A tyrosine on a strand near the N terminus marked the site on this target, a bacterial stabilization protein. It had basic residues beside it on the strand and helices rich in leucine and glutamine nearby. The binder was a 123-residue nanobody. All structures and binding effects described here were predicted by computation, and none was measured.

Target sequence: MKLRYTLPALADLDSILTYVAEASPRGAARVQQRIQHVIDLLLTHPEIGLRTDDPDIRRLTTTPYPFLVFYEIGNEEIIIHAIRHGARDPGGMPGSHGSI

Starting nanobody: QVQLVESGGGLAKPGGSLRLSCVATGTDLKYYDAGWYRQAPGKDRELVAEIIILGNTNYADSVKGRFTISRDDAKNAVYLQMSDLKSEDTAVYYCNIDPVVIDESRPGESDYWGQGTRVTVSS

Here is the predicted structure of the unmutated complex.
Amino acid sequence: MKLRYTLPALADLDSILTYVAEASPRGAARVQQRIQHVIDLLLTHPEIGLRTDDPDIRRLTTTPYPFLVFYEIGNEEIIIHAIRHGARDPGGMPGSHGSI
Amino acid sequence: QVQLVESGGGLAKPGGSLRLSCVATGTDLKYYDAGWYRQAPGKDRELVAEIIILGNTNYADSVKGRFTISRDDAKNAVYLQMSDLKSEDTAVYYCNIDPVVIDESRPGESDYWGQGTRVTVSS
Repeated sequence: MKLRYTLPALADLDSILTYVAEASPRGAARVQQRIQHVIDLLLTHPEIGLRTDDPDIRRLTTTPYPFLVFYEIGNEEIIIHAIRHGARDPGGMPGSHGSI
Repeated sequence: QVQLVESGGGLAKPGGSLRLSCVATGTDLKYYDAGWYRQAPGKDRELVAEIIILGNTNYADSVKGRFTISRDDAKNAVYLQMSDLKSEDTAVYYCNIDPVVIDESRPGESDYWGQGTRVTVSS
């Protein structure tokens, strides 16, 4: 099983790591490590992500971080299509305001 | 045209150190996984170390703890720091890069190899 990226997916990764690194270089290292661990899980357990409206695309959260990895299971390869910040729900608790 | 230029090989004594360098031209190394392979006389080429675009590394068991792979995407280079060299490390060392990007302008793109740099470890 081999890992492939689209150009947009690499741009997403670079943007996320740059954004985090500007606020916290140690935070960027942790995010990078977590994203790598999540992607490594896909190489051994490709079906662990949730299906999306696109039948070829699945998504997986980088818990505890709010990033979603969108990927496709190809023939002997995993294709990363996008890495996006999951929308925060500012009203996720009744009567509260979200921080973000 | 993609080219890989290796340097830093040579003669070393057992216990010594060498640093191999591989500079890529004609492409942007950040779109590739990179690695070092070696081929000893009369033997098959074997993986020594690899580093993927997120920075994860893998090493052959025979070199773990002695060799360190690194990359510098700003310099378009991959390095192999070799320490505590042994006679068994004598080989021609090859740099390899393998595309991880799906690029429609280069469909079916295969990996690229350097021409090799010789490392000799003898007393």

Residues are numbered sequentially along each chain, not by an antibody scheme. At the start, the nanobody's CDR3 ran along the target strand, pairing backbone to backbone with that tyrosine, Tyr5. CDR1 lay against target Leu7 and Leu10, and CDR2 reached target Tyr5, Leu13, Gln32 and Gln36. Each mutant was made from, and compared with, the best design so far, called the template.

## Mutant 1: I52N/L54M

In CDR2, Ile52 only grazed target Gln36, while Leu54 rested on target Leu13 and Gln36 and made a backbone hydrogen bond to Gln32. In silico, I52N/L54M raised affinity, and it became the template.

Asn52 now hydrogen-bonded to Gln36, and binder Asn56 to Gln32. Met54 kept the leucine's contacts and added packing against target Gln32 and Ile35. An amide plausibly suited the glutamine, and the longer, flexible methionine seemed to fit further along the helix, but their contributions could not be separated.

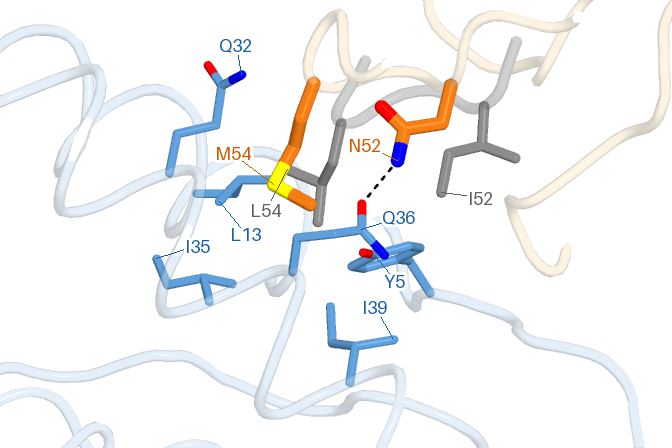
I52N/L54M, with old side chains in gray, new ones in orange and target residues, including Leu13, Gln32, Ile35 and Gln36, in blue. Dashes in these pictures mark polar contacts in a single prediction; some don't hold up in repeat predictions, and the text doesn't count them.

## Mutant 2: N56Q/V100Y

Binder Asn56 hydrogen-bonded to target Gln32 and touched Gln36. Val100, in CDR3, lay against target Tyr5 and paired with its backbone. For predicted binding, N56Q/V100Y was very harmful.

The mutant could not be placed reliably on the target. A tyrosine may have been too bulky for the paired strands, although lengthening residue 56 could also have mattered.

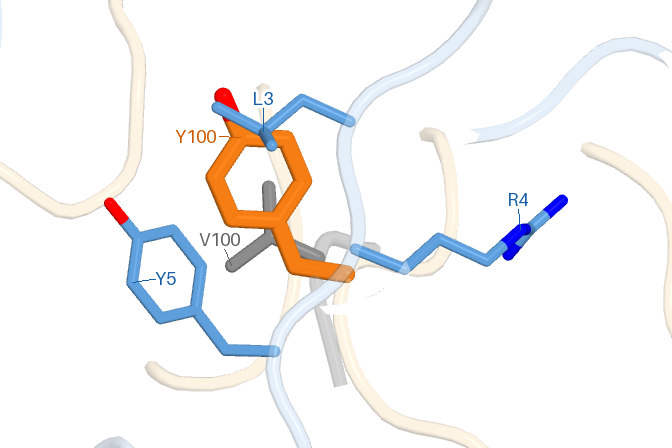
V100Y beside target Leu3, Arg4 and Tyr5.

## Mutant 3: N52L/V100Y

The same change at Val100, the partner of target Tyr5, was combined with replacement of Asn52, which hydrogen-bonded to target Gln36. Here N52L/V100Y sharply lowered modelled binding.

Again no dependable complex emerged. Suspicion fell on the shared Tyr100, but leucine could not make the asparagine's side-chain hydrogen bond, so either change might have contributed.

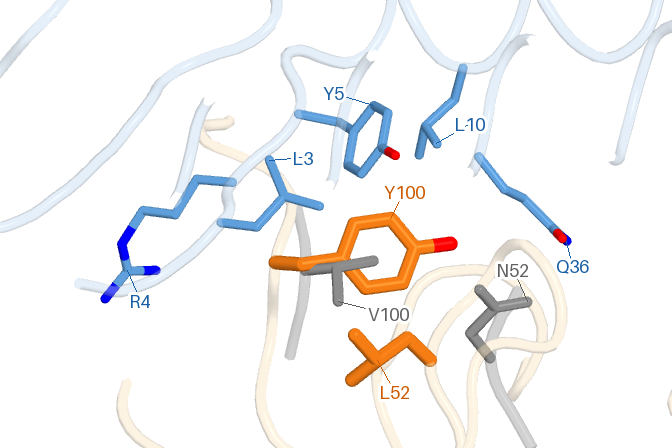
N52L/V100Y with target Leu3, Arg4, Tyr5, Leu10 and Gln36.

## Mutant 4: I102A

Ile102, in CDR3, contacted target Arg4 and Ile79 and paired with the backbone of Tyr5. In the prediction, I102A behaved as a binder about equal to the template, and it was not adopted.

Ala102 kept the backbone bond and the Arg4 contact but lost Ile79, while binder Val100 picked up target Leu10. The large side chain appeared dispensable as long as the main chain stayed paired.

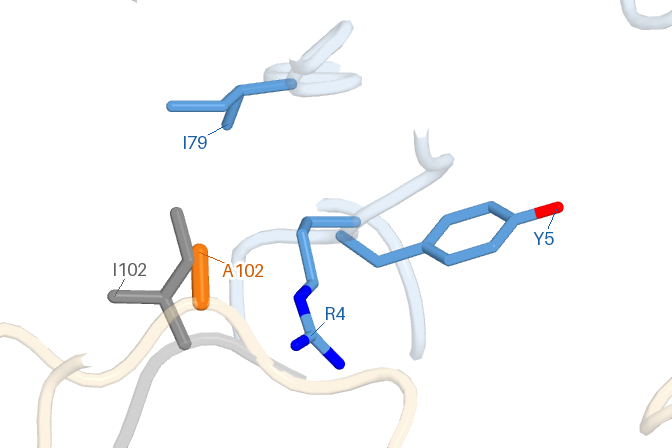
I102A with target Arg4, Tyr5 and Ile79.

## Mutant 5: E109N

Glu109, further along CDR3, made only glancing contact with target Arg4. Against the template, E109N was computed to be about equivalent, and the template stayed.

Asn109 had no consistent contact with the target. The glutamate had formed no salt bridge to Arg4, which probably explained why its charge was not missed.

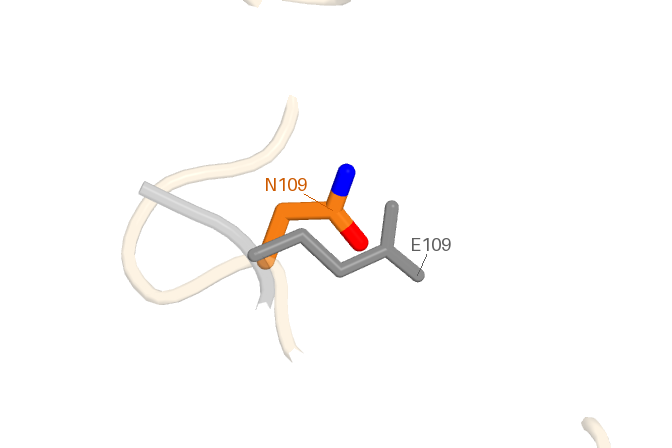
E109N, with no target residue near enough to be drawn.

## Mutant 6: D98Y

Asp98, in CDR3, formed a salt bridge with target Lys2. In silico, D98Y lowered affinity for the target.

Tyr98 lay against Lys2 and Arg4 and hydrogen-bonded to the arginine, but the salt bridge was gone. On this basic stretch of strand, a complementary charge was apparently worth more than the added contacts of a neutral ring.

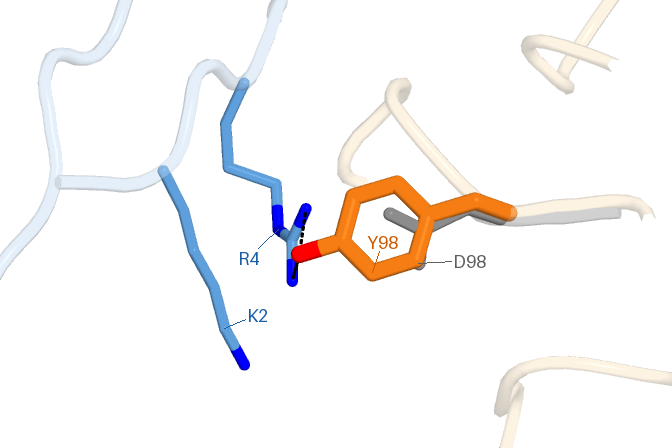
D98Y with target Lys2 and Arg4.

## Mutant 7: Y31D/G55I

Tyr31, in CDR1, covered target Leu7 and Leu10, and Gly55, in CDR2, just brushed target Gln32. For modelled binding, Y31D/G55I was severely damaging.

No trustworthy arrangement of the chains was found. Aspartate would have put a charge against the leucines, and isoleucine may have strained a loop that relied on glycine's flexibility.

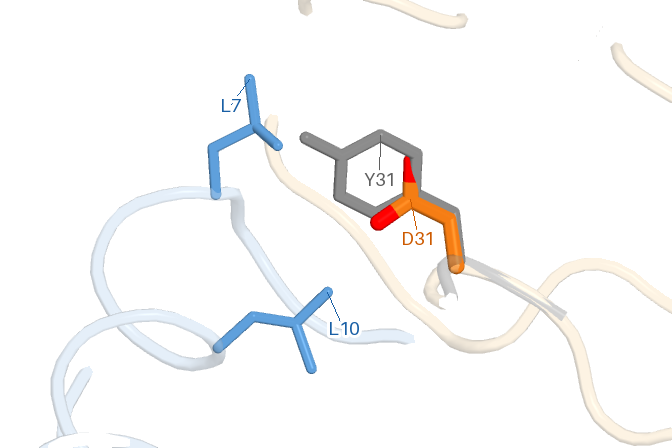
Y31D, laid onto the template's pose, with target Leu7 and Leu10.

## Mutant 8: I53F/M54Q

Binder Ile53 leaned on target Tyr5, and Met54 sat among target Leu13, Gln32, Ile35 and Gln36. Here I53F/M54Q reduced predicted binding.

Phe53 reached target Leu10 and Leu13 as well as Tyr5, but Gln54 held on only to Gln32. Binder Tyr31 lost target Leu7, and binder Asn56 lost Gln32 and Gln36. The polar glutamine probably suited the hydrophobic patch poorly, and the ring may have displaced its neighbours.

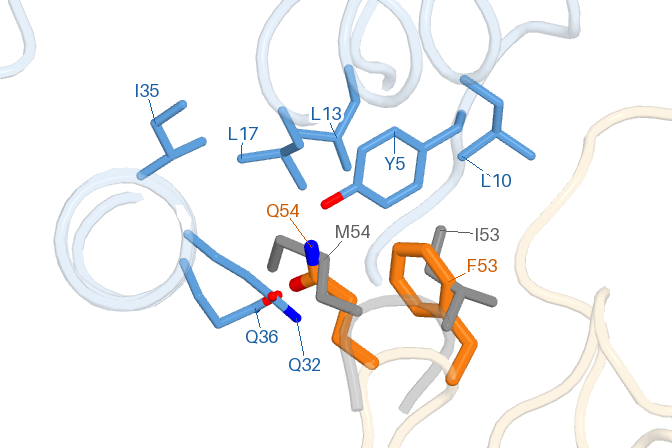
I53F/M54Q with target residues including Tyr5, Leu10, Leu13, Gln32 and Ile35.

## Mutant 9: N56Y/P99Y/I102A

Binder Asn56 engaged target Gln32 and Gln36, Pro99 made a backbone hydrogen bond to target Arg4, and Ile102 met target Arg4, Tyr5 and Ile79. N56Y/P99Y/I102A behaved as an improved binder in the model, and all three changes were carried forward.

Tyr56 rested on Gln36 without the hydrogen bond to Gln32. Tyr99 kept the backbone bond to Arg4, and Ala102 stayed paired with Tyr5 and touched Ile79. These contacts did not explain the gain. Since I102A alone had been neutral, one or both tyrosines, or the combination, probably accounted for it.

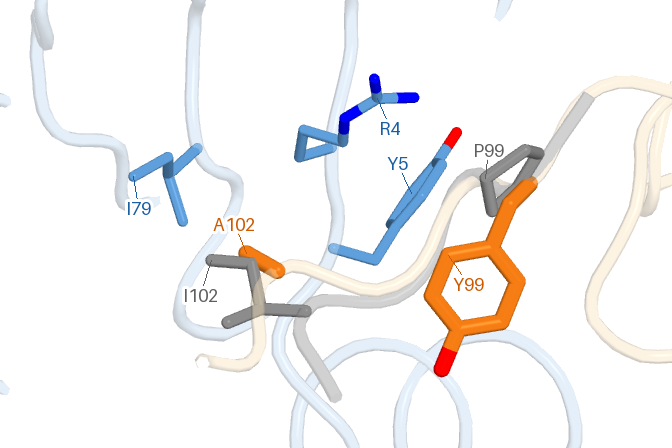
P99Y and I102A with target Arg4, Tyr5 and Ile79.

## Mutant 10: V101H

Val101 sat between the CDR3 residues that paired with target Tyr5, its side chain against target Leu7. Compared with the new template, V101H was computed to be far worse.

The binding mode became uncertain, and this time a single change was responsible. A larger, polar ring likely could not fit where valine, a good strand former, had met the leucine.

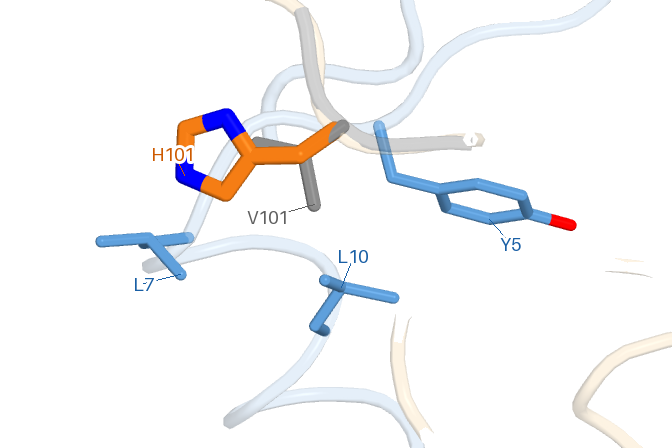
V101H with target Tyr5, Leu7 and Leu10.

## Mutant 11: Y31F/M54K

Binder Tyr31 lay on target Leu7 and Leu10. Met54 by now touched target Leu17 as well as Leu13, Gln32, Ile35 and Gln36. In silico, Y31F/M54K weakened affinity.

Phe31 scarcely reached Leu7. Lys54 kept Leu13 and the backbone bond to Gln32 and formed a salt bridge with target Asp14, but gave up the remaining packing. Binder Arg106 gained a salt bridge with target Glu77 while approaching the like-charged Arg4. The new ion pairs apparently did not repay the packing lost at both changed positions.

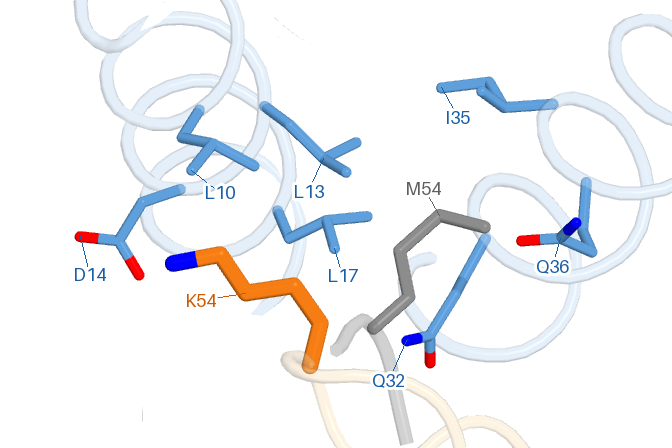
M54K with target residues including Leu13, Asp14, Leu17, Gln32 and Ile35.

## Mutant 12: A102T

Binder Ala102 paired with the backbone of target Tyr5 and touched Ile79. For predicted binding, A102T was harmful.

Thr102 retained those contacts and added packing against target Arg4, Tyr5 and Thr6, so the contacts gave no evident reason. Size alone was an unlikely cause, because isoleucine had earlier matched alanine. Partial burial of the hydroxyl without a partner was one possibility.

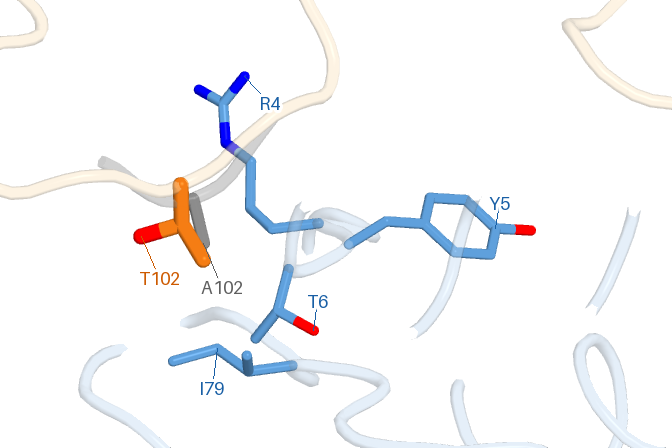
A102T with target Arg4, Tyr5, Thr6 and Ile79.

## Mutant 13: V101Q/A102L

In CDR3, Val101 contacted target Leu7, and Ala102 contacted target Tyr5 and Ile79. Here V101Q/A102L greatly lowered computed binding.

The nanobody found no well-defined position on the target. A polar residue at 101 was the likelier cause, given the histidine result and the tolerance of isoleucine at 102, but Leu102 was not tested alone.

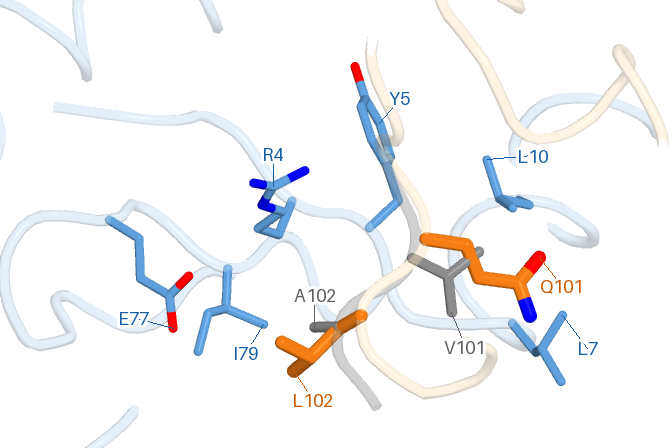
V101Q/A102L with target residues including Arg4, Tyr5, Leu7 and Ile79.

## Mutant 14: Y31R/V101A

Binder Tyr31 and Val101 shared target Leu7, and the tyrosine also covered Leu10. Y31R/V101A behaved as a badly compromised binder in the prediction.

The complex was too uncertain for contacts to be read. Adding a charge at one position and trimming the other presumably stripped the leucines of their hydrophobic partners.

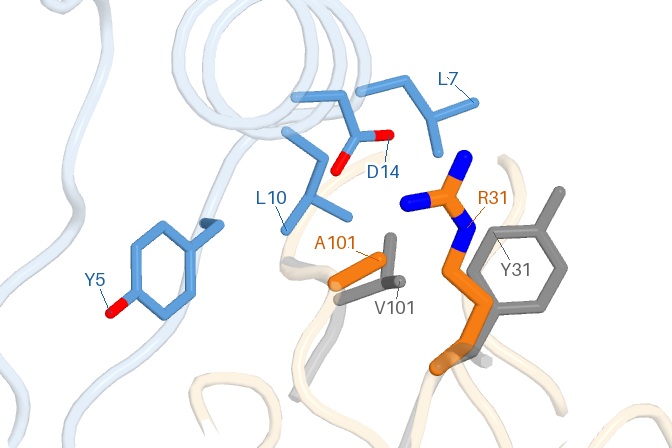
Y31R/V101A with target Tyr5, Leu7, Leu10 and Asp14.

## Mutant 15: I53V

In this template, Ile53 of CDR2 rested on target Tyr5 and Leu10. Set against it, I53V was predicted to bind better and took its place.

Val53 kept the same partners with one carbon fewer, and binder Tyr56 gained contact with target Gln32. The smaller side chain may have let CDR2 settle more closely against the helix.

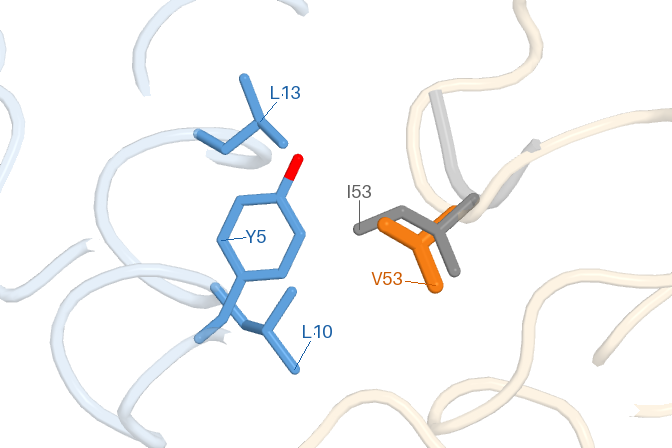
I53V with target Tyr5, Leu10 and Leu13.

## Mutant 16: V53F/G55A

Binder Val53 touched target Tyr5 and Leu10, and Gly55 skimmed target Gln32. When V53F/G55A was tried, binding dropped steeply, according to the model.

Phe53 again extended to target Leu13, while Ala55 had no stable contact. Target Arg4 gained a salt bridge from binder Asp98 and a hydrogen bond from Ser110. However, binder Tyr31, Met54 and Tyr56 lost target Leu7, Ile35 and Gln32, respectively. Both Phe53 mutants had separated Tyr31 from Leu7, suggesting that the ring acted as a wedge, though losing the glycine may have added to the damage.

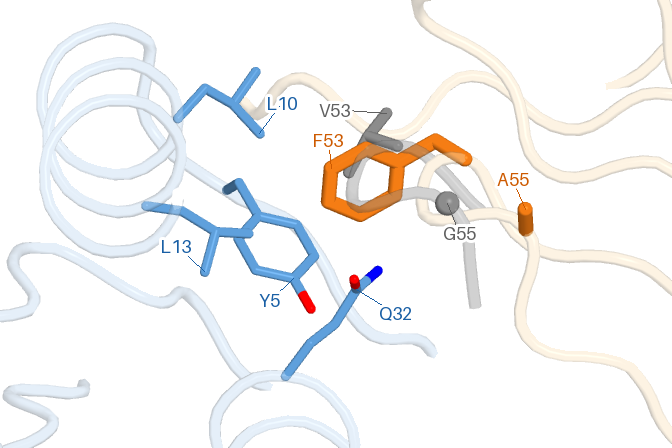
V53F/G55A with target Tyr5, Leu10, Leu13 and Gln32.

## Mutant 17: E109P/S110D

In CDR3, Glu109 had no lasting contact with the target, and Ser110 was only marginally in touch with target Lys2. In silico, E109P/S110D raised affinity, and both changes entered the template.

Asp110 formed salt bridges with target Lys2 and Arg4. New backbone hydrogen bonds joined binder Tyr99 to Lys2 and binder Val101 to Arg4. The well-placed acid was the most direct explanation, but Pro109, though it stayed off the target, might have helped by stiffening the loop.

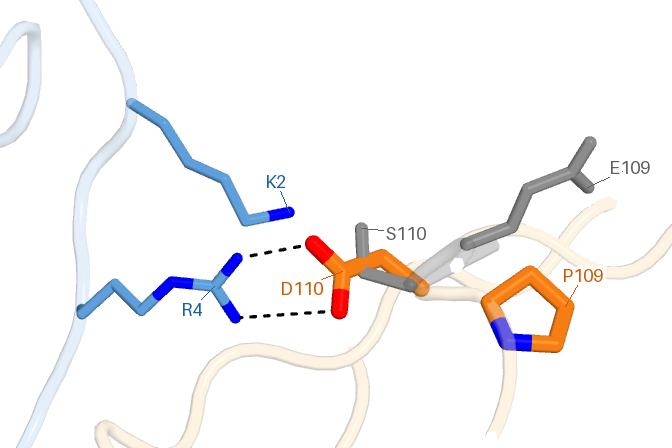
E109P/S110D with target Lys2 and Arg4.

## Mutant 18: D98A/V100F/D110Q

Binder Asp98 formed a salt bridge with target Lys2, Asp110 bridged Lys2 and Arg4, and Val100 paired with target Tyr5. For predicted binding, D98A/V100F/D110Q was highly detrimental.

No credible bound structure resulted. The mutant removed the acids facing the basic strand and again put a ring at position 100, and either could have upset the pairing.

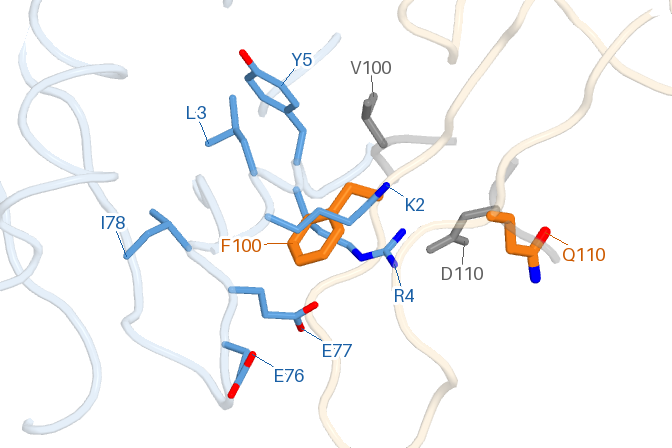
V100F and D110Q with target residues including Lys2, Leu3, Arg4 and Tyr5.

## The final design

Mutant 17 was the best design overall, with a confidently modelled interface and predicted binding far better than at the start. It carried I52N/I53V/L54M/N56Y/P99Y/I102A/E109P/S110D.

Final sequence: QVQLVESGGGLAKPGGSLRLSCVATGTDLKYYDAGWYRQAPGKDRELVAEINVMGYTNYADSVKGRFTISRDDAKNAVYLQMSDLKSEDTAVYYCNIDYVVADESRPGPDDYWGQGTRVTVSS

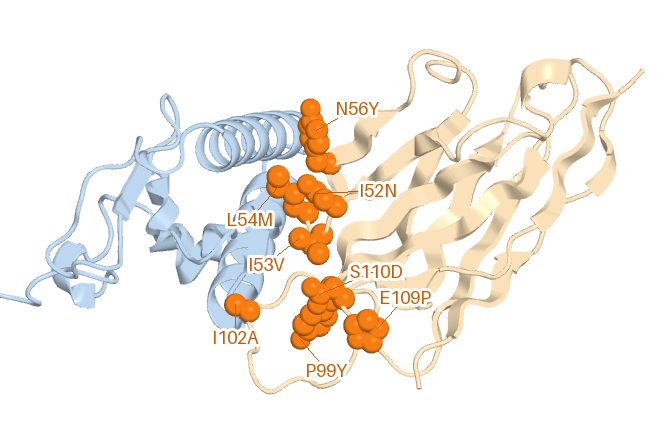
The whole final complex, with the target in pale blue, the binder in pale orange and side chains that differ from the start as orange spheres.

## What the target wanted

The predictions favored a CDR3 paired backbone to backbone with the target strand around Tyr5, with compact hydrophobic valines at binder positions 100 and 101. Alanine sufficed at 102. Aspartates at 98 and 110 complemented target Lys2 and Arg4, whereas an acid at 109 seemed to add little.

On the helices, the favored binder had Tyr31 over target Leu7 and Leu10, a small aliphatic residue at 53, and a long, flexible hydrophobic one at 54 reaching target Leu13, Leu17 and Ile35. Binder Asn52 hydrogen-bonded to target Gln36, and Tyr56 lay across target Gln32, Gln33 and Gln36.

Single changes argued against tyrosine at binder position 98, histidine at 101 and threonine at 102. Aromatic rings at 53 or 100, charges at 31, polar or charged residues at 54 and replacements of Gly55 also looked unfavorable, though only combined changes tested them. Extra contacts were no guarantee of better predicted binding, especially when they came at the cost of a salt bridge or existing hydrophobic packing.